The nanobody in this study covers a largely hydrophobic face of a (2Fe-2S) ferredoxin domain-containing protein from Zavarzinia, where strands are bordered by loops carrying polar and charged side chains. All structures and binding effects described here are computed, and none has been measured.

Target sequence: MAKDTGKALNTGWDDIVLVCAKCERKLKGGFGPSGKKDLSKVLARALDEQGARIGVVETLCLDVCPRGGVTALLASRPGRFSVIREGTPVEDALAALDLDEAQSG

Starting nanobody: EVQLVESGGGLVQTGGSLRLSCTASGSISDFAFMGWYRQVPGTQYELVAGIISDGIIVYEDSVKGRFTISRDNAKNTLYLQMNSLKPEDTGMYYCAGVLTRGLSASWGQGTQVTVSS

Predicted complex (target, then binder):
């Protein structure tokens, strides 16, 4: 009997950014140069361009959907949720998730 | 409030195997994410393996091909099968998960894994 129901991906990832799909659906974009992209997409592109071994996955609901923002967290820090406001540059979104090398605080 | 209890740790020789179990007091389908974390004394903990509610799985690079995460929703249990163990795998292993509602994570108390060289 298969225990791997759903999407079992053999990834090269060391970590995952979980992004609330409900927040994204309510916001309908708000990110990227044009302001029309979902947060999950701009993060995935940025992490891939950096060569980071970090995937970005939409999850069904984290049930914290702030006005004008998207809730996300890094799986390696499961108690540290971040709210990423629409219009936030991708570099700042990465920093909010402790994914930049400059300084976390 | 969901409680997590780990079991299956122990002392094993290099090359050996262990199977960790994490039993939840409630439904594990309430977690958006569940994972196994480890901490070697004097270091920060790290994510070893994780599984998302829709079945997507991630592994730390050093355990790929040796460790397998799985879950049994009917038994509310998360598993970590650890094969080809190395001394570097020694540490306290924790089960943790992020609930689908609220901004909280549940952590188990940990189970010790010691791999002798």
């Amino acid at each position: 009997m298969a225990k791997d129901t759903g999407k079992a991906l053999n990834t090269g990832w060391d970590d995952i950014v979980l992004v609330c799909a409900k927040c994204e659906r309510k916001l309908k974009g708000g990110f990227g140069p044009s302001g029309k992209k979902d947060l999950s997409k701009v993060l995935a592109r940025a992490l891939d361009e950096q060569g980071a071994r970090i995937g970005v996955v939409e999850t069904l609901c984290l049930d914290v959907c702030p006005r004008g923002g998207v809730t996300a967290l890094l799986a390696s820090r499961p108690g540290r949720f971040s709210v990423i406001r629409e219009g936030t540059p991708v570099e700042d979104a990465l920093a909010a998730l402790d994914l930049d090398e400059a300084q976390s605080g | 409030e969901v409680q997590l209890v780990e079991s299956g740790g122990g002392l094993v020789q290099t090359g050996g195997s262990l199977r960790l179990s994490c039993t939840a007091s409630g439904s594990i389908s309430d977690f958006a994410f569940m994972g196994w974390y480890r901490q070697v004394p004097g270091t920060q903990y790290e994510l070893v393996a994780g599984i998302i509610s829709d079945g997507i799985i991630v592994y730390e690079d050093s355990v790929k091909g040796r460790f397998t995460i799985s879950r049994d929703n009917a038994k509310n249990t998360l598993y970590l099968q650890m094969n080809s163990l190395k001394p570097e795998d020694t540490g306290m292993y924790y089960c943790a998960g992020v609930l689908t509602r609220g901004l909280s994570a549940s952590w188990g108390q940990g189970t010790q894994v010691t791999v002798s060289s």

Residues are numbered sequentially along each chain, without an antibody numbering scheme. At the start, the binder's CDR1 and CDR2 cover target Ile16 and Leu18, its framework meets target Ala75, Ser76 and Pro78, and its CDR3 reaches target Val64, Pro78 and Phe81. Each mutant is built on and compared with the working design, the best one so far. Replacements are always in the binder.

## Mutant 1: Gly55Ser

In the Gly55Ser mutant, the predicted interaction with the target is preserved. Gly55 in CDR2 only grazes target Thr5, Lys7 and Ala8, whereas serine forms a backbone hydrogen bond with target Leu9. A small side chain seems tolerated, but with no clear benefit, glycine stays.

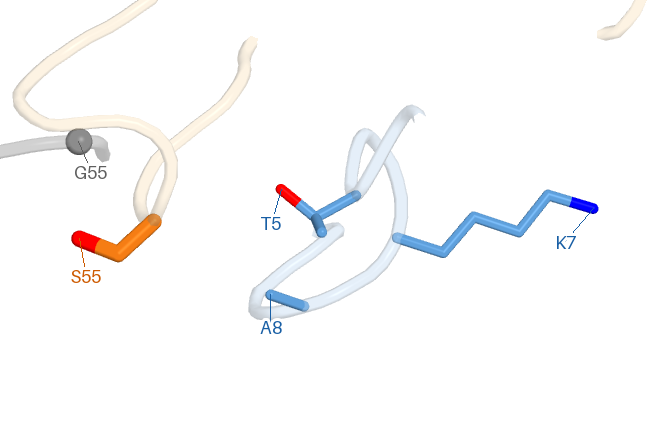
Gly55Ser beside target Thr5, Lys7 and Ala8, with the old residue gray, the new one orange and the target's residues blue. These views use one predicted model apiece and draw its polar contacts as dashes; the text counts only contacts that most of the models share.

## Mutant 2: Tyr59Ala

Compared with the working design, the binder carrying Tyr59Ala shows a gain in predicted affinity. Both tyrosine and alanine at this CDR2 position make only marginal contact with target Trp13 and Asp14, so the contacts do not explain the gain. Ala59 enters the working design.

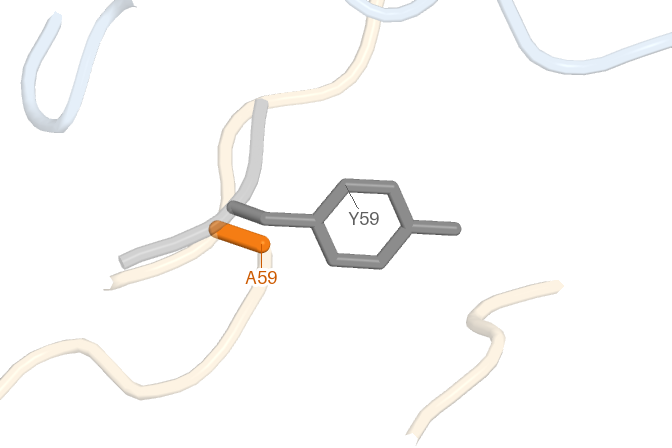
Tyr59Ala, with no target residue close enough to be drawn.

## Mutant 3: Val98Leu

In the presence of Val98Leu, modelled binding appears greatly diminished. Val98 in CDR3 nestles against target Leu73, Pro78 and Phe81, while the mutant cannot be placed reliably on the target. Leucine is also hydrophobic but reaches farther, which suggests a tight space where shape matters. Valine is retained.

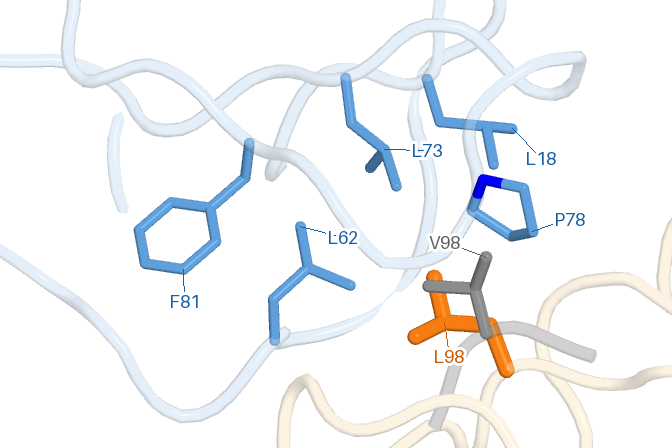
Val98Leu with target Leu18, Leu62, Leu73, Pro78 and Phe81.

## Mutant 4: Ile57Leu, Thr100Tyr and Leu103Phe

With Ile57Leu, Thr100Tyr and Leu103Phe together, the predicted interaction is strengthened. The binder shifts on the target. In CDR2, Ile57 lies against target Ala8 and hydrogen-bonds to the Leu9 backbone; Leu57 instead meets target Trp13, Asp15 and Ile16, and binder Ile56 takes over the bond.

In CDR3, Tyr100, like the threonine before it, only brushes target Cys61 and Leu62. Phe103 keeps leucine's contacts with target Thr71 and Phe81 and trades Val64 for Leu18 and Leu73. An aromatic ring plausibly suits this broad hydrophobic patch, but no single replacement can be credited. All three are carried forward.

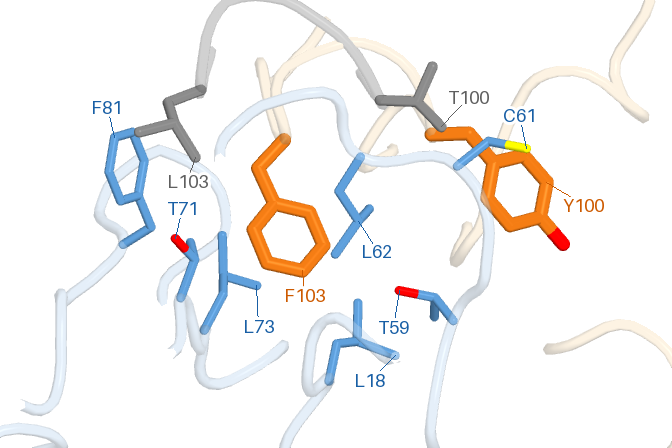
Leu103Phe and Thr100Tyr with target Leu18, Thr59, Cys61, Leu62, Thr71, Leu73 and Phe81.

## Mutant 5: Phe33Glu, Tyr100Lys and Gly102Gln

Relative to the working design, the binder carrying Phe33Glu, Tyr100Lys and Gly102Gln shows a large loss of predicted affinity. No trustworthy binding arrangement emerges. Beforehand, Phe33 in CDR1 covers target Ile16 and Ala75, Tyr100 skims target Leu62, and Gly102 bonds to that leucine's backbone. Charge against a nonpolar surface could be costly, as could losing glycine's flexibility, but the effects cannot be separated. None is kept.

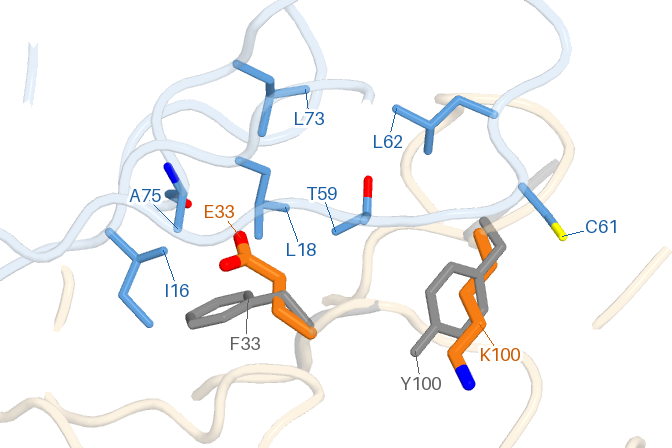
Phe33Glu and Tyr100Lys laid onto the earlier design's pose, near target Ile16, Leu18, Cys61, Leu62 and Ala75.

## Mutant 6: Ile56Gly, Tyr100Leu and Phe103Pro

With Ile56Gly, Tyr100Leu and Phe103Pro present, computed binding appears much diminished. Ile56 touches target Asn10 and hydrogen-bonds to Leu9 and Thr11, whereas glycine holds no lasting contact. Leu100 reaches target Leu60, but Pro103 meets only target Val64 and Phe81, giving up Leu18, Thr71 and Leu73. The binder moves, and its Leu57 loses its partners too. Stripping large side chains from both CDR2 and CDR3 probably contributes, and the set is dropped.

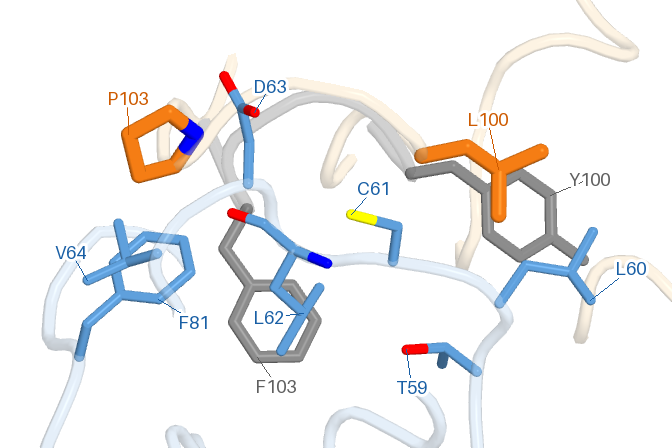
Phe103Pro and Tyr100Leu with target Thr59, Leu60, Leu62, Val64 and Phe81.

## Mutant 7: Ile52Thr

In the Ile52Thr mutant, the modelled interaction is strengthened. Ile52 in CDR2 rests on target Ile16 and Val57, while the smaller, more polar threonine hardly reaches Ile16. Elsewhere, binder Leu47 gains target Asp15 and Ala75, binder Ile56 exchanges target Leu9 and Asn10 for Trp13, and binder Phe33 leaves Ile16. The benefit may come from letting neighbors settle differently, since direct contact decreases. Thr52 joins the working design.

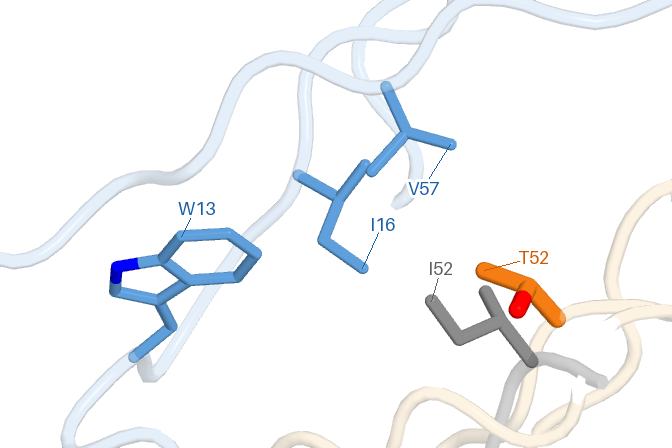
Ile52Thr with target Trp13, Ile16 and Val57.

## Mutant 8: Ala105Leu

Against the working design, the binder carrying Ala105Leu shows a large drop in predicted affinity. Either side chain at this CDR3 position touches target Pro78. With leucine, however, binder Val98 loses Pro78, and binder Tyr100 loses the packing and backbone bond it now has with target Leu62. The extra bulk seems to displace the rest of the loop, so alanine remains.

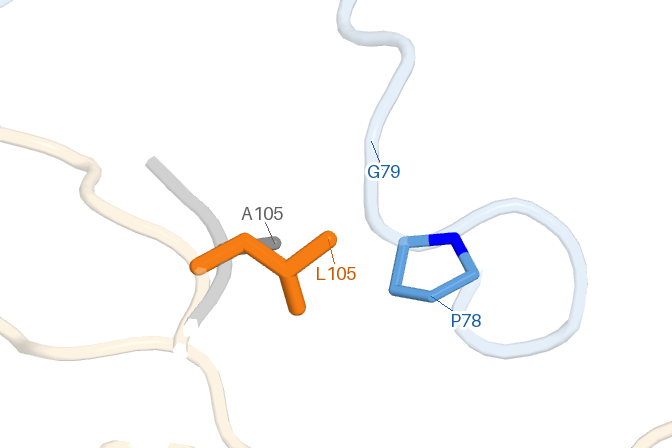
Ala105Leu beside target Pro78 and Gly79.

## Mutant 9: Ile56Leu

In the presence of Ile56Leu, predicted binding appears enhanced. Isoleucine contacts target Trp13 and Val57, whereas leucine lies along target Leu9 and Thr11, and binder Leu57 gains a backbone hydrogen bond with Thr11. The two side chains are equal in size, so moving the branch away from the backbone may help CDR2 align with the target's N-terminal loop. Leu56 is carried forward.

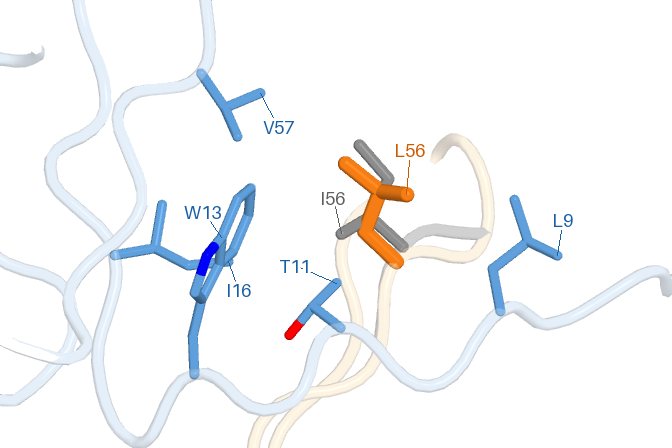
Ile56Leu with target Leu9, Thr11, Trp13, Ile16 and Val57.

## Mutant 10: Ser53Ile

In the Ser53Ile mutant, the computed interaction is weakened. Neither side chain at this CDR2 position makes persistent contact with the target, so the interface offers no explanation. Added hydrophobic bulk finds no partner here, and serine stays.

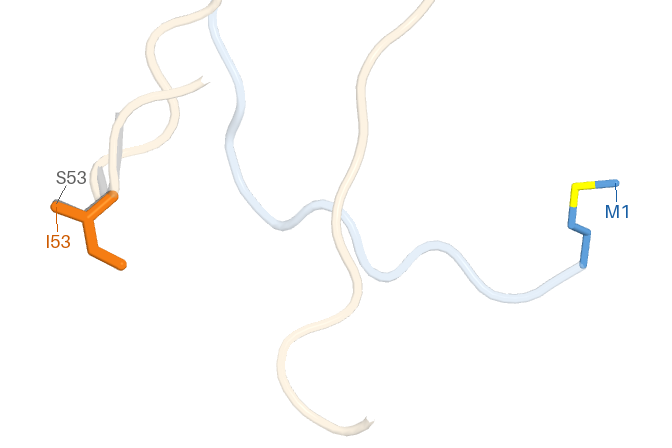
Ser53Ile with target Met1.

## Mutant 11: Phe33Leu

Compared with the working design, the binder carrying Phe33Leu shows a loss of predicted affinity. In the working design's current model, Phe33 spans target Ile16 and Ala75; leucine reaches only Ala75. Binder Tyr100 also loses its packing with target Leu62, and binder Phe103 with target Cys20. The ring may both fill the surface and support CDR3, and it is retained.

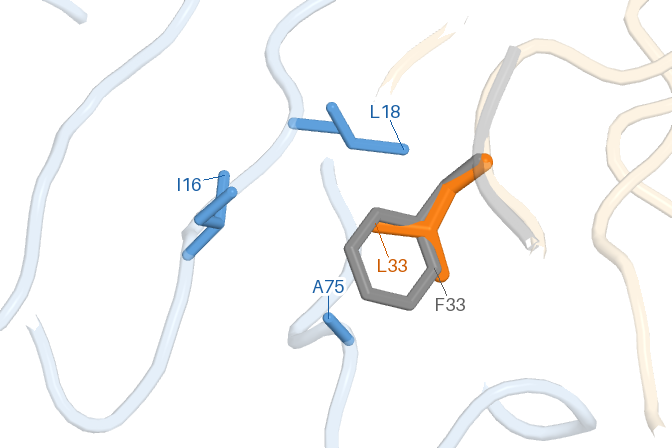
Phe33Leu with target Ile16, Leu18 and Ala75.

## Mutant 12: Gly55Pro

With Gly55Pro in place, modelled binding appears diminished. Gly55 by now has a backbone hydrogen bond with target Leu9. Proline keeps it and adds contact with target Lys7 and Ala8, although binder Arg101 loses its packing with target Leu62. Since serine was tolerated earlier, proline's rigid backbone may be the difficulty. Glycine remains.

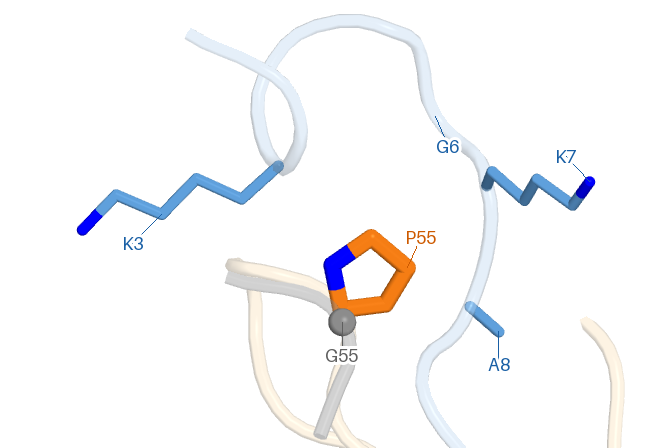
Gly55Pro with target Lys3, Gly6, Lys7 and Ala8.

## Mutant 13: Tyr100Trp, Gly102Val and Phe103Glu

In the mutant combining Tyr100Trp, Gly102Val and Phe103Glu, the predicted interaction is weakened. Tyr100 lies against target Leu60 and Leu62, while Phe103 fills a patch that includes target Cys20, Cys61, Val64, Thr71, Leu73 and Phe81. Trp100 takes over much of that patch and hydrogen-bonds to target Thr59 and Leu60, leaving Glu103 with Val64 and Phe81.

The backbone bonds from binder positions 100 and 102 to target Leu62 disappear, and Val102 has no stable partner. Tryptophan's wide contacts may fail to repay those losses and the cost of a charge beside nonpolar residues. The working design is unchanged.

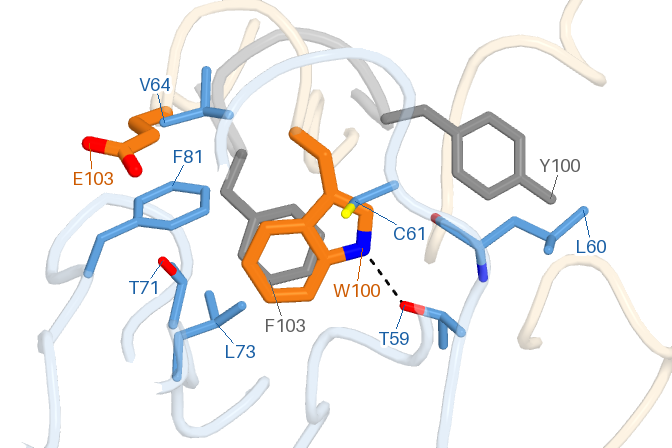
Tyr100Trp and Phe103Glu with target Thr59, Leu60, Cys61, Val64, Thr71, Leu73 and Phe81.

## Mutant 14: Leu56Pro, Tyr100Ile and Gly102Ala

Relative to the working design, the binder carrying Leu56Pro, Tyr100Ile and Gly102Ala shows a steep loss of predicted affinity. The binder sits differently. Pro56 loses target Thr11 and scarcely meets Leu9, and the bond from binder Gly55 to Leu9 breaks. Ile100 still touches target Leu62, but neither it nor Ala102 keeps a backbone bond there. Loosening both loops at once probably accounts for the loss, and none of the three is adopted.

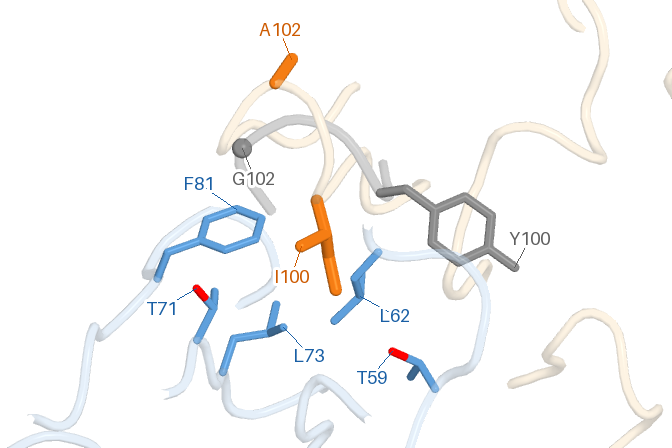
Tyr100Ile and Gly102Ala, with the old binder laid onto the new pose, near target Thr59, Leu62, Thr71, Leu73 and Phe81.

## Mutant 15: Tyr100Pro

In the presence of Tyr100Pro, computed binding appears diminished. Proline makes only glancing contact with target Leu60 and Leu62, and tyrosine's backbone bond to Leu62 is gone. Binder Gly102 also loses its bond to Leu62, and binder Arg101 its salt bridge with target Asp63. Proline lacks an amide hydrogen and restricts the backbone, either of which could unsettle this stretch. Tyrosine stays.

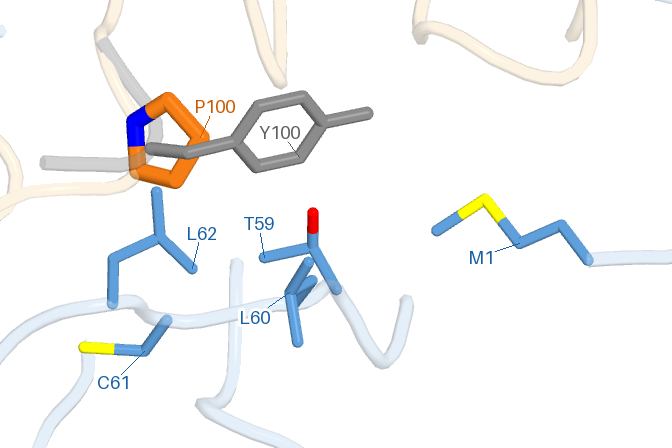
Tyr100Pro with target Met1, Thr59, Leu60, Cys61 and Leu62.

## Mutant 16: Gly102Ser

In the Gly102Ser mutant, the modelled interaction is weakened. Serine only brushes target Val64 and Phe81, and the backbone bonds from binder positions 100 and 102 to target Leu62 are both lost. This isolated replacement agrees with the combinations containing glutamine, valine or alanine here: the loop probably needs glycine's conformational freedom or its lack of bulk. Gly102 is kept.

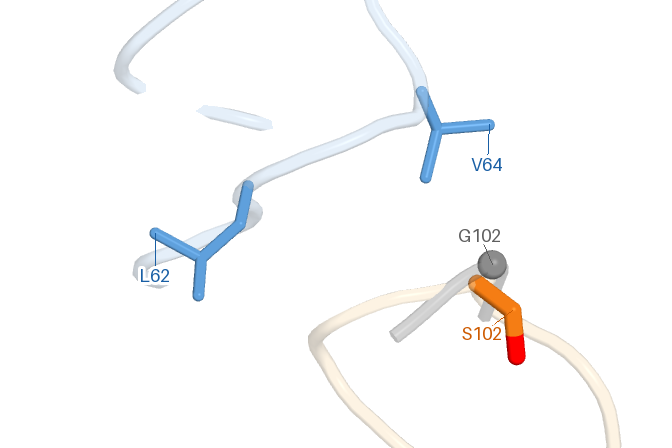
Gly102Ser beside target Leu62 and Val64.

## Mutant 17: Val58Trp

Against the working design, the binder carrying Val58Trp shows a large loss of predicted affinity. Val58 in CDR2 fits against target Trp13, Asp14 and Ile16, while the mutant yields no dependable placement. The indole ring is probably too large for this site, and valine remains.

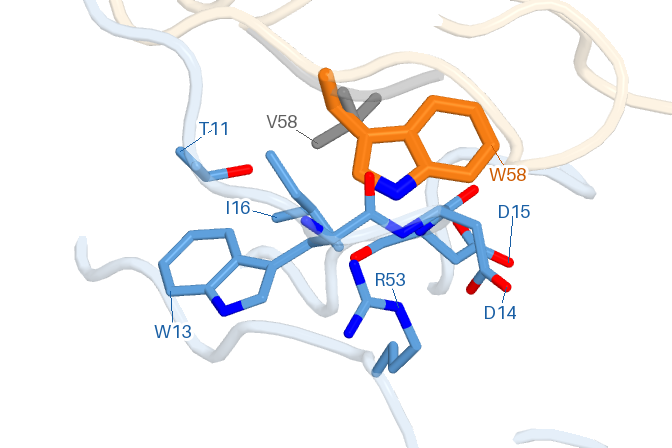
Val58Trp laid onto the earlier design's pose, with target Thr11, Trp13, Asp14, Asp15, Ile16 and Arg53.

## Mutant 18: Leu57Arg

With Leu57Arg present, predicted binding appears unaffected. Leu57 now runs along target Ala8, Leu9 and Asn10, with backbone bonds to Leu9 and Thr11. Arginine preserves those bonds, gives up packing against Leu9 and adds a hydrogen bond to Asn10. This position seems to work largely through its backbone. Leucine stays.

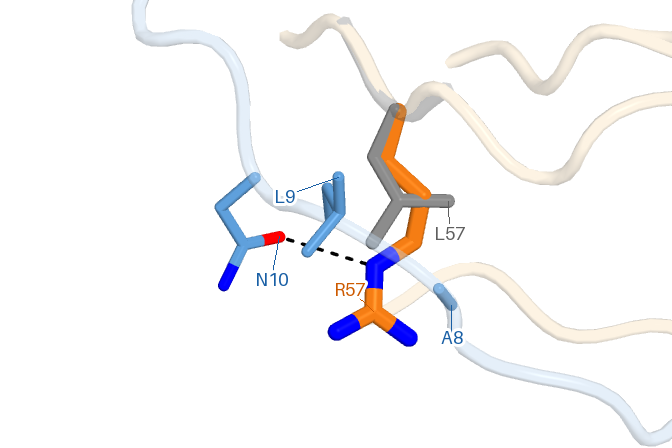
Leu57Arg with target Ala8, Leu9 and Asn10.

## What the target wants from a binder

The best design is mutant 9, which carries Ile52Thr, Ile56Leu, Ile57Leu, Tyr59Ala, Thr100Tyr and Leu103Phe. Its interface is modelled with confidence, and it is predicted to bind far better than the starting nanobody.

Final nanobody: EVQLVESGGGLVQTGGSLRLSCTASGSISDFAFMGWYRQVPGTQYELVAGITSDGLLVAEDSVKGRFTISRDNAKNTLYLQMNSLKPEDTGMYYCAGVLYRGFSASWGQGTQVTVSS

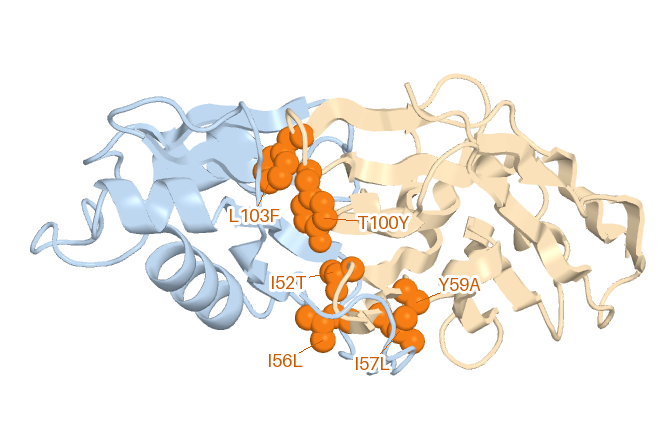
The final complex, with the target pale blue, the binder pale orange and the side chains that differ from the start as orange spheres.

The predictions favor a binder that pairs its backbone with the target's loops and covers the hydrophobic face between them. In CDR2, positions 55, 57 and 59 bond to target Leu9, Thr11 and Trp13. The preferred side chains are threonine at 52, serine at 53, leucine at 56, a compact valine at 58 and alanine at 59. Position 55 accepts glycine or serine, and 57 leucine or arginine.

In CDR3, the models favor Tyr100 and Gly102 along the backbone of target Leu62, with Arg101 paired to target Asp63. Phe103 fills the patch around target Leu73 and Phe81, although it was never changed alone. In CDR1, an aromatic Phe33 suits target Ile16 and Ala75. Framework contacts, including binder Tyr37 and Trp107 against target Pro78, complete the interface but were not varied.

The predictions argue against extra bulk at binder positions 58, 98 and 105, proline at 55 or 100, and any side chain at 102. Charges at 33 or 103 also look unfavorable, though they were tried only in combinations.